The target is the CRISPR-associated endoribonuclease Cas2 from Methylococcaceae.

Target sequence: MSHSKTYLICYDIRDPKRLRRVHRVTRDFATQVQFSVFEAALKQAELDELVSQLRDLIDPEVDCIGFYSLTPECQKIQLGKSAALNGLILV

Starting nanobody, numbered sequentially along its chain: QVQLVESGGGLVQAEGSLRLSCLVSGDLSGVRTIGWYRQAPGKQREFVARIYSDGDTDYADSVRGRFTISKDNSKKTLYLQMGSLQPEDTAVYYCRLVKRLTYWGQGTQVTVSS

Here is the predicted structure of the unmutated complex.
């Protein structure tokens, strides 16, 4: 049975044209939460497709993209303007 | 749906030339990139050349200066002009198109003899 997992996607792209291309692709799979930071619920096949498309767009010598799996119980704290504050837990 | 059909592969002597074609059919709205990849026996598929939606091109270092990617939008055809071919260019060449999803052709064999 295929299940979605929640990912935080963060990137640092050193060229404005490549940045725009990366942003355009990423927003089709994920919700933007900050500049160059996205959150997505993805099945494995969707993650594989996103990774494949982004690999085509970056310069691996200077750019980076990170994908971080989040547990459903993860604590989220966001200050200032935010698109989503799901599961905010103050400890 | 998008469909890609490669043609133009064959046997050629070293230092020779070939032009590959990729006929594209189906819904072409929203295309982000279109390009060529290749896979030699026992190796992973590798990037050769691509065209971005803004018209910029990119090439693998191993083919830069020898290969030229181009397209004819009226014919819905992507081309790869390959010059100064060497035995290490021997591979199956695949057309790749990216929009919301990634589409691949079946590939065309290029064999460069010494």
């Amino acid at each position: 049975m295929s299940h979605s997992k929640t990912y935080l996607i963060c990137y640092d792209i050193r060229d404005p044209k490549r940045l725009r291309r990366v942003h355009r692709v990423t927003r089709d799979f994920a919700t933007q939460v900050q500049f160059s930071v996205f959150e997505a619920a993805l099945k494995q096949a969707e993650l594989d497709e996103l990774v494949s498309q982004l690999r085509d767009l970056i310069d691996p010598e200077v750019d980076c993209i990170g994908f971080y799996s989040l547990t459903p119980e993860c604590q989220k704290i966001q200050l200032g303007k935010s698109a989503a504050l799901n599961g905010l837990i103050l400890v | 749906q998008v469909q890609l059909v490669e043609s133009g592969g064959g046997l050629v002597q070293a230092e020779g030339s070939l032009r590959l074609s990729c006929l594209v059919s189906g819904d072409l709205s929203g295309v982000r990139t279109i390009g060529w990849y290749r896979q030699a026996p026992g190796k992973q598929r590798e990037f050769v050349a691509r065209i971005y939606s803004d018209g910029d091109t990119d090439y693998a270092d191993s083919v830069r200066g020898r290969f030229t990617i181009s397209k004819d939008n009226s014919k819905k055809t992507l081309y790869l002009q390959m010059g100064s071919l060497q035995p290490e260019d021997t591979a199956v060449y695949y057309c790749r198109l990216v929009k919301r999803l990634t589409y691949w052709g079946q590939g065309t064999q290029v064999t460069v003899s010494s």

Every structure, and every verdict on whether a swap helped, hurt or preserved binding, was computed rather than measured.

The first design made the swap D54T in the binder's CDR2, which decreased its predicted affinity for the target. Threonine removed a negative charge and added a branch close to the backbone. Neither this design nor the starting nanobody could be placed reliably on the target, so contacts could not explain the loss.

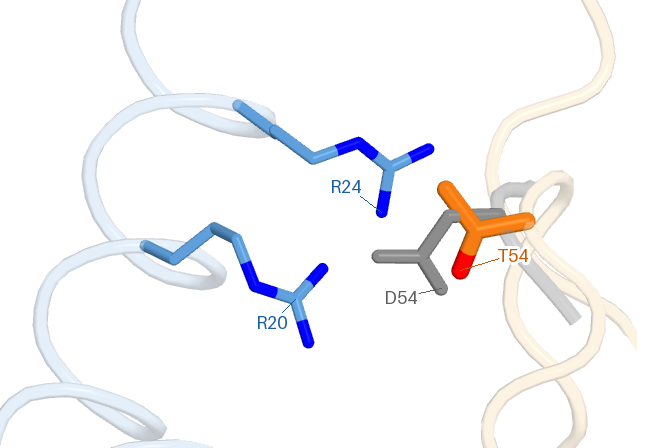
D54T near target R20 and R24, with the old binder laid onto the new pose, the old side chain in gray, the new one in orange and target residues in blue. Each close-up shows one of several predicted models, with close polar atoms joined by dashes; the description keeps to bonds found in a majority of the models.

With D56Y in the binder's CDR2, the target was predicted to be engaged less well than by the starting nanobody. A small acidic side chain had given way to a large, neutral ring. The binding position was uncertain both before and after, which left the cause open.

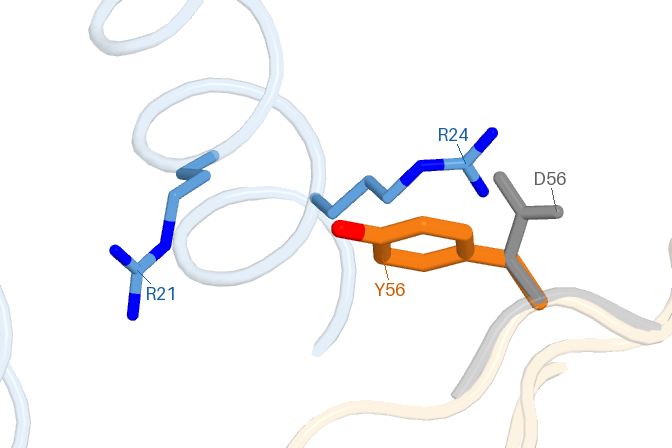
D56Y near target R21 and R24, with the old binder laid onto the new pose.

In terms of predicted binding, the CDR2 pair R50L and D54N was a step backward from the start. Leucine removed a positive charge, and asparagine removed a negative one while keeping nearly the same shape. No dependable pose emerged, and the loss could not be assigned to either swap.

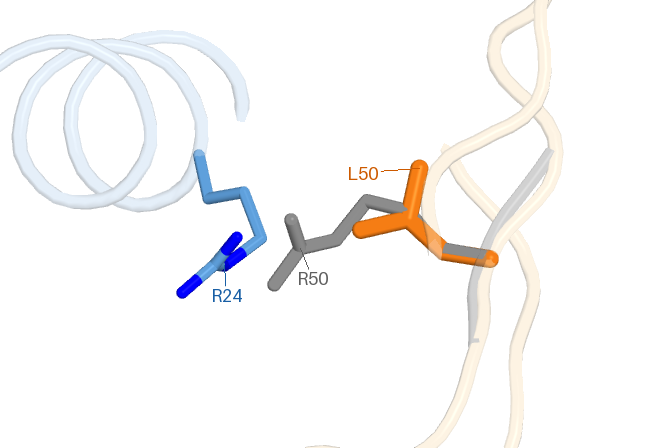
R50L near target R24, with the old binder laid onto the new pose.

What L101Q in CDR3 did to computed binding was leave it about as it was. This design could be placed on the target, where the new glutamine only grazed target E49 and Q53. Such a marginal position may have had little preference between a hydrophobic side chain and a polar one. The swap was not kept.

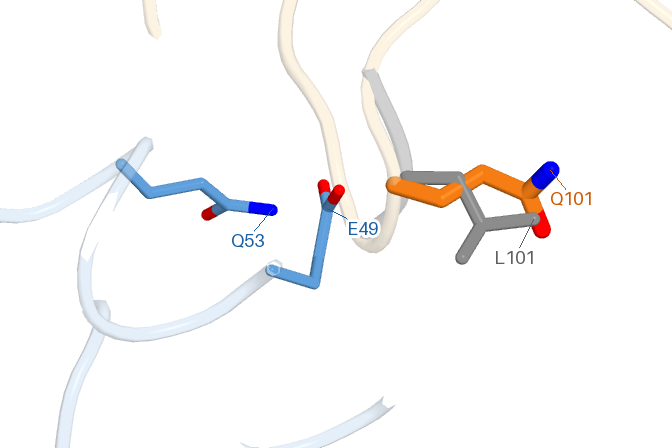
L101Q with target E49 and Q53.

For R96F together with K99H, both in CDR3, the predicted direction of binding was downward. Two long, positively charged side chains became largely uncharged rings. Without a trustworthy pose, no particular interaction could be blamed, and the starting nanobody remained the best design so far.

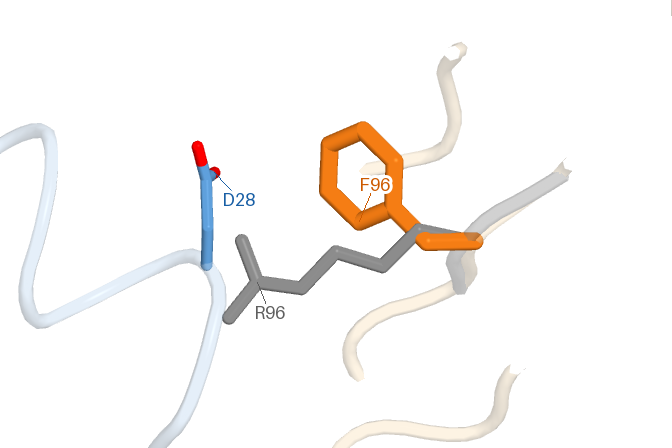
R96F near target D28, with the old binder laid onto the new pose.

Within the binder's CDR1, T33Y increased predicted affinity. Where the threonine version had no settled position, the tyrosine lay against a target helix, packing on D56 and L57 and making hydrogen bonds to D56 and the backbone of Q53. Tyrosine reaches much farther than threonine and offers both a flat packing surface and a hydroxyl, which plausibly helped the binder settle. This became the best design so far, and T33Y was carried forward.

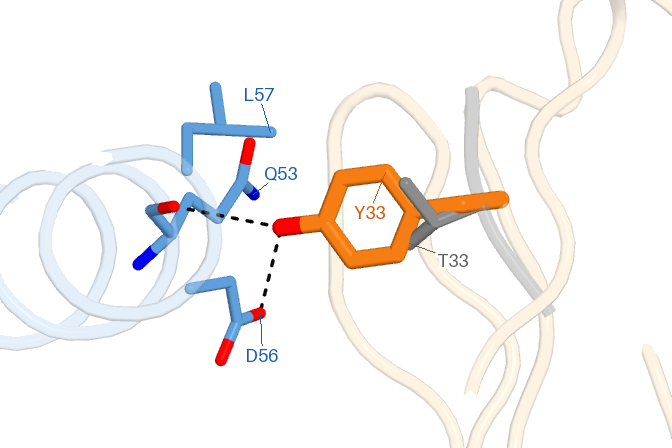
T33Y with target Q53, D56 and L57.

With R32A in CDR1 and R50Q in CDR2, modelled engagement of the target was far worse than for the best design so far. Binder R32 had rested on target V25, formed a salt bridge with D28 and hydrogen-bonded to Q53. Binder R50 had held target D56 through packing, a salt bridge and a hydrogen bond to its backbone. After the swaps the pose was no longer well defined. Losing the charge pairs was a likely cause, though the share of each swap was unknown.

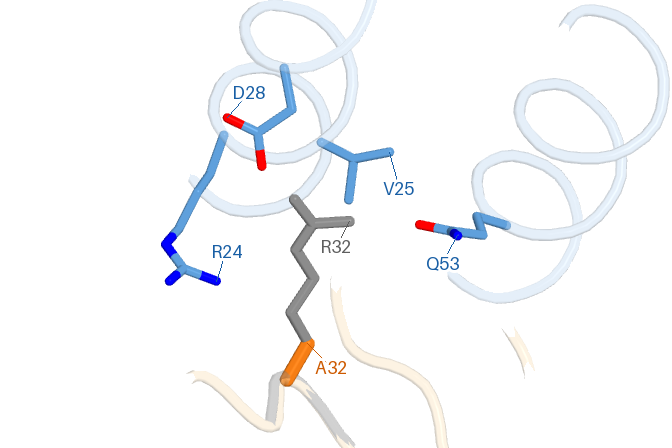
R32A with target R24, V25, D28 and Q53, the variant laid onto the earlier design's pose.

For predicted binding, R100T in CDR3 was a step back from the best design so far. The arginine had lain against target F29 while its backbone hydrogen-bonded to target Q53. With threonine the binder could not be placed with confidence, perhaps because so short a side chain could not reach the phenylalanine ring.

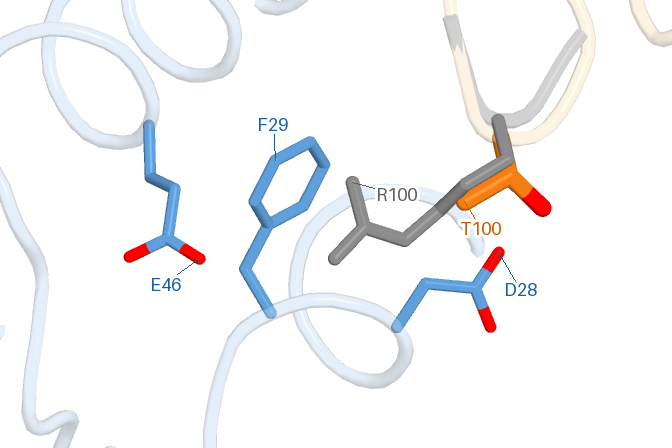
R100T with target D28, F29 and E46.

The effect of G30A in CDR1 was to leave predicted binding essentially unchanged. Neither glycine nor alanine made a lasting contact with the target, so the extra methyl group apparently had nothing to add or disturb. Glycine stayed.

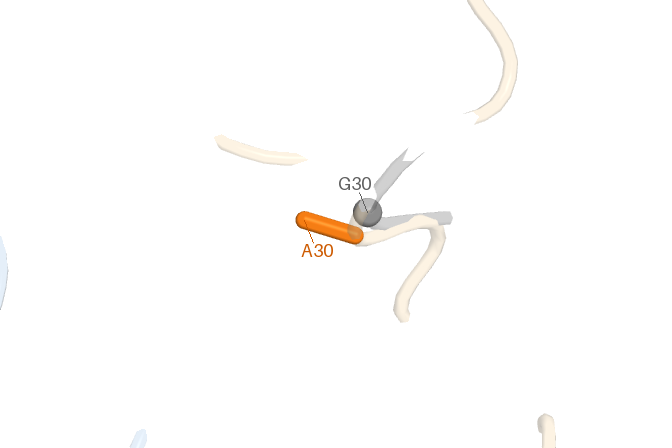
G30A, with no target residue close enough to be drawn.

For L101V in CDR3, computed binding moved in neither direction. Leucine had only brushed target E49 and Q53, and the smaller valine did the same. Like the earlier glutamine, this suggested a tolerant position at the rim of the interface. The T33Y design remained the best so far.

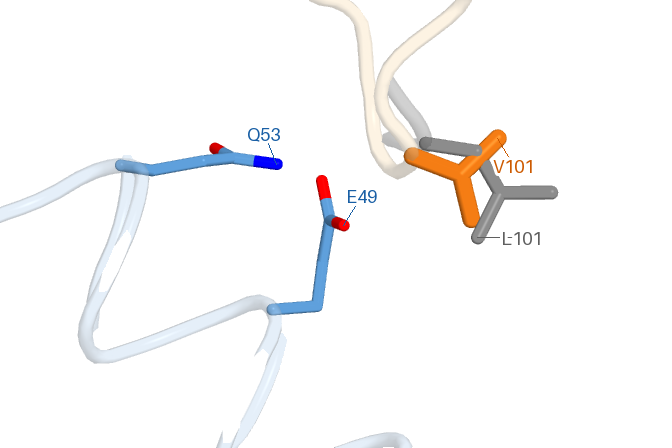
L101V with target E49 and Q53.

Made together, R32Y in CDR1 and L101N in CDR3 increased the binder's predicted affinity. Position 32 gave up its salt bridge with target D28 and its hydrogen bond to target Q53. In exchange, its packing spread from target V25 alone to R24, V25, D28 and Q53, and the tyrosine hydrogen-bonded to D28. Binder N101 skimmed target E49 and Q53, as leucine had. Elsewhere, binder S53 gained a hydrogen bond to target R24, and binder R96 lost one to target S52.

The broader packing made Y32 the likelier source of the gain, but neither swap was tried alone. Both were carried forward with T33Y as the best design so far.

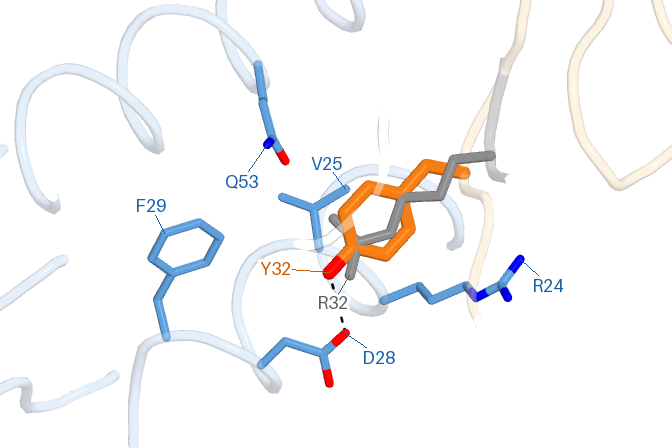
R32Y with target R24, V25, D28, F29 and Q53.

With Y32E in place in CDR1, the target was predicted to be engaged far less well than by the best design so far. The ring that had covered target R24, V25, D28 and Q53 was gone, and no reliable pose remained. Glutamate offers less surface for packing, and its negative charge would probably have been unwelcome beside target D28.

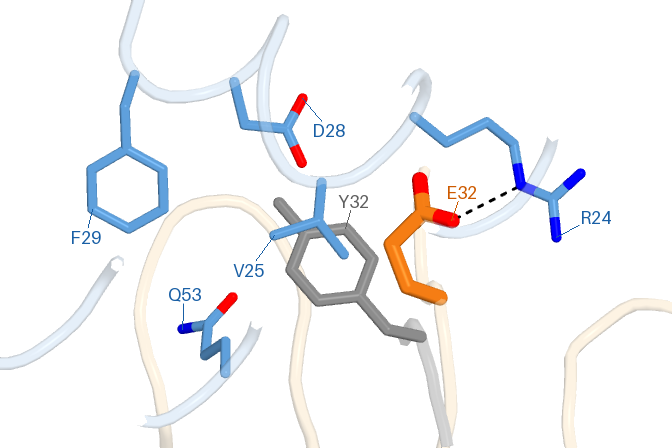
Y32E with target R24, V25, D28, F29 and Q53.

In terms of computed binding, D54T, now tried in the CDR2 of the best design so far, was a large step backward. Here the aspartate had a visible role, a salt bridge with target R21. Neutral threonine could not replace that pairing, which may explain why the binder's placement became uncertain. The direction matched that of the same swap in the starting nanobody.

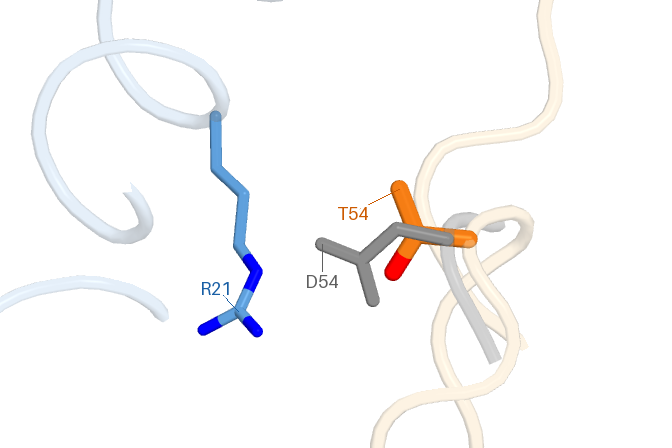
D54T with target R21, the variant laid onto the earlier design's pose.

What R100N in CDR3 did to predicted binding was weaken it greatly. By this stage the arginine packed against target F29, formed a salt bridge with target E46 and hydrogen-bonded to the backbone of target D28, while its own backbone bonded to target Q53. The asparagine design had no clear binding position. Like threonine, asparagine is short and uncharged, so both results pointed to a need for arginine's reach, its charge or both.

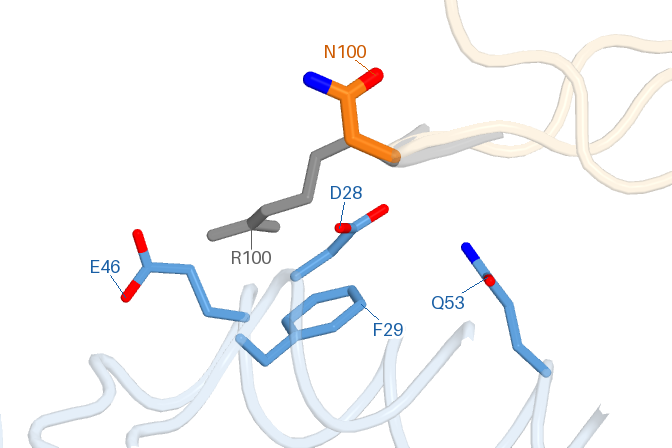
R100N with target D28, F29, E46 and Q53.

For Y52F in the binder's CDR2, the predicted direction of binding was sharply upward. The swap removed only a hydroxyl, and the ring sat against target R21 and L57 both before and after. The contact changes lay elsewhere. Binder D58 gained a salt bridge with target R21, while binder R50 came close to that same arginine, a potentially repulsive pairing. Binder Y33 lost its packing on target D56 and its hydrogen bonds to that residue and to the backbone of target Q53.

A less polar ring may have suited the leucine and the hydrocarbon stem of the arginine, letting CDR2 settle differently. Still, this mixture of gains and losses did not fully explain so large an improvement. Y52F was carried forward in the new best design so far.

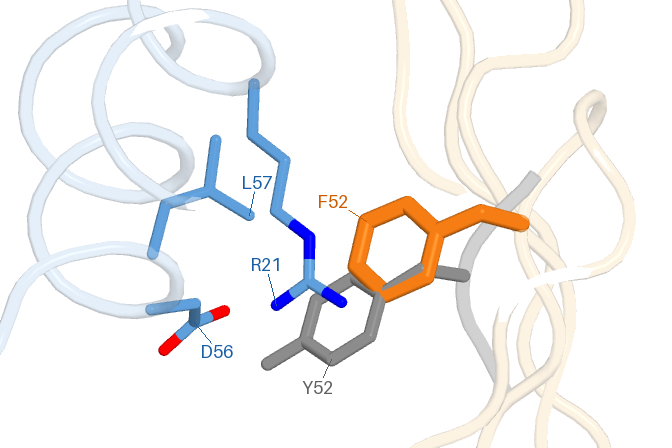
Y52F with target R21, D56 and L57.

Repeated in the binder that now carried F52, R100N greatly decreased predicted affinity. The CDR3 arginine had kept its contacts with target D28, F29, E46 and Q53, and now packed against D28 as well. Asparagine again left the pose unresolved, which suggested that the gain in CDR2 had not made this anchor dispensable.

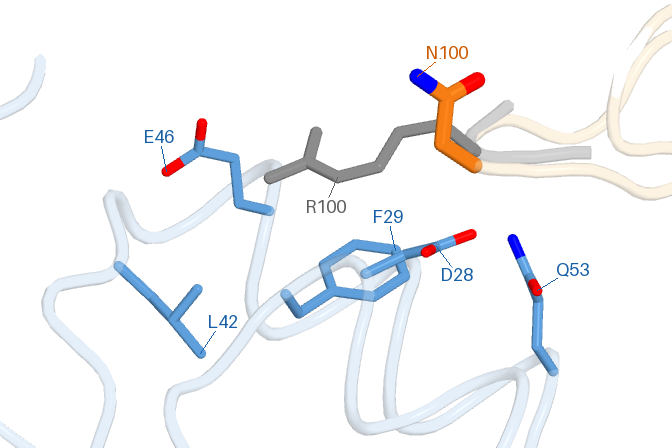
R100N with target D28, F29, L42, E46 and Q53.

With Y32D in CDR1 and R100N in CDR3, the target was expected to be engaged far worse than by the best design so far. Aspartate replaced the ring that had packed on target R24, V25, D28 and Q53, putting a negative charge at a position that had faced D28. Asparagine removed the long side chain that had reached target F29 and E46. No convincing pose remained. Since R100N alone had already caused a large predicted loss, the cost of Y32D could not be separated out.

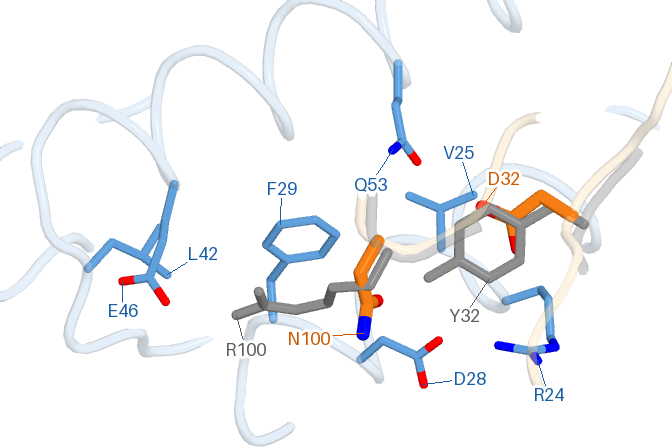
Y32D and R100N with target R24, V25, D28, F29, L42, E46 and Q53, the variant laid onto the earlier design's pose.

The best design overall carried R32Y, T33Y, Y52F and L101N. It was predicted to bind far better than the starting nanobody, and its interface was modelled with confidence.

Final sequence: QVQLVESGGGLVQAEGSLRLSCLVSGDLSGVYYIGWYRQAPGKQREFVARIFSDGDTDYADSVRGRFTISKDNSKKTLYLQMGSLQPEDTAVYYCRLVKRNTYWGQGTQVTVSS

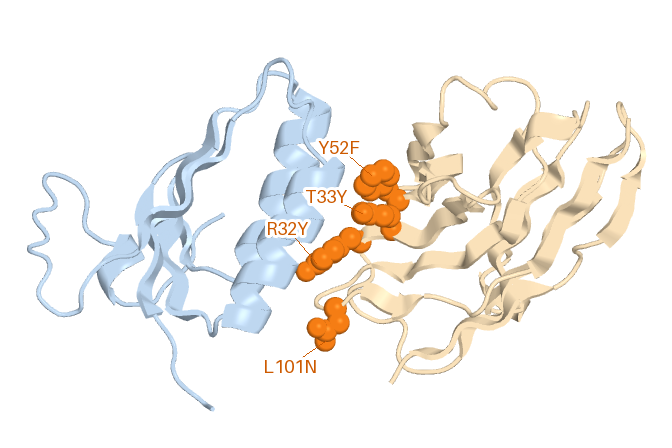
The whole final complex, with the target in pale blue, the binder in pale orange and the side chains that differ from the start as orange spheres.

Taken together, the predictions favored a binder that laid aromatic rings on the target's helices and matched the charges around them. At binder position 32 they favored tyrosine, spread over target R24, V25, D28 and Q53, and at position 52 phenylalanine, against target R21 and L57. Tyrosine at binder position 33 helped when introduced, although it was not among the final contacts.

On the target's basic side, the predicted interface used acidic CDR2 residues: binder D56 paired with target K17 and R21, and binder D58 with R21. On its acidic side, it used arginines: binder R96 paired with target D56, and binder R100 reached target E46 while packing on D28 and F29. Binder R50 hydrogen-bonded to the backbone of target D56 despite lying near target R21. The rest of the CDR3 contact centered on target Q53, met by binder V98 and the backbones of K99 and R100, and on target E49, hydrogen-bonded by binder T102.

The predictions tolerated the swaps tried at binder positions 30 and 101. They argued against an acid at binder position 32, a short neutral side chain at position 100, and replacing the aspartate at 54 or 56, even though D54 was not among the final contacts either.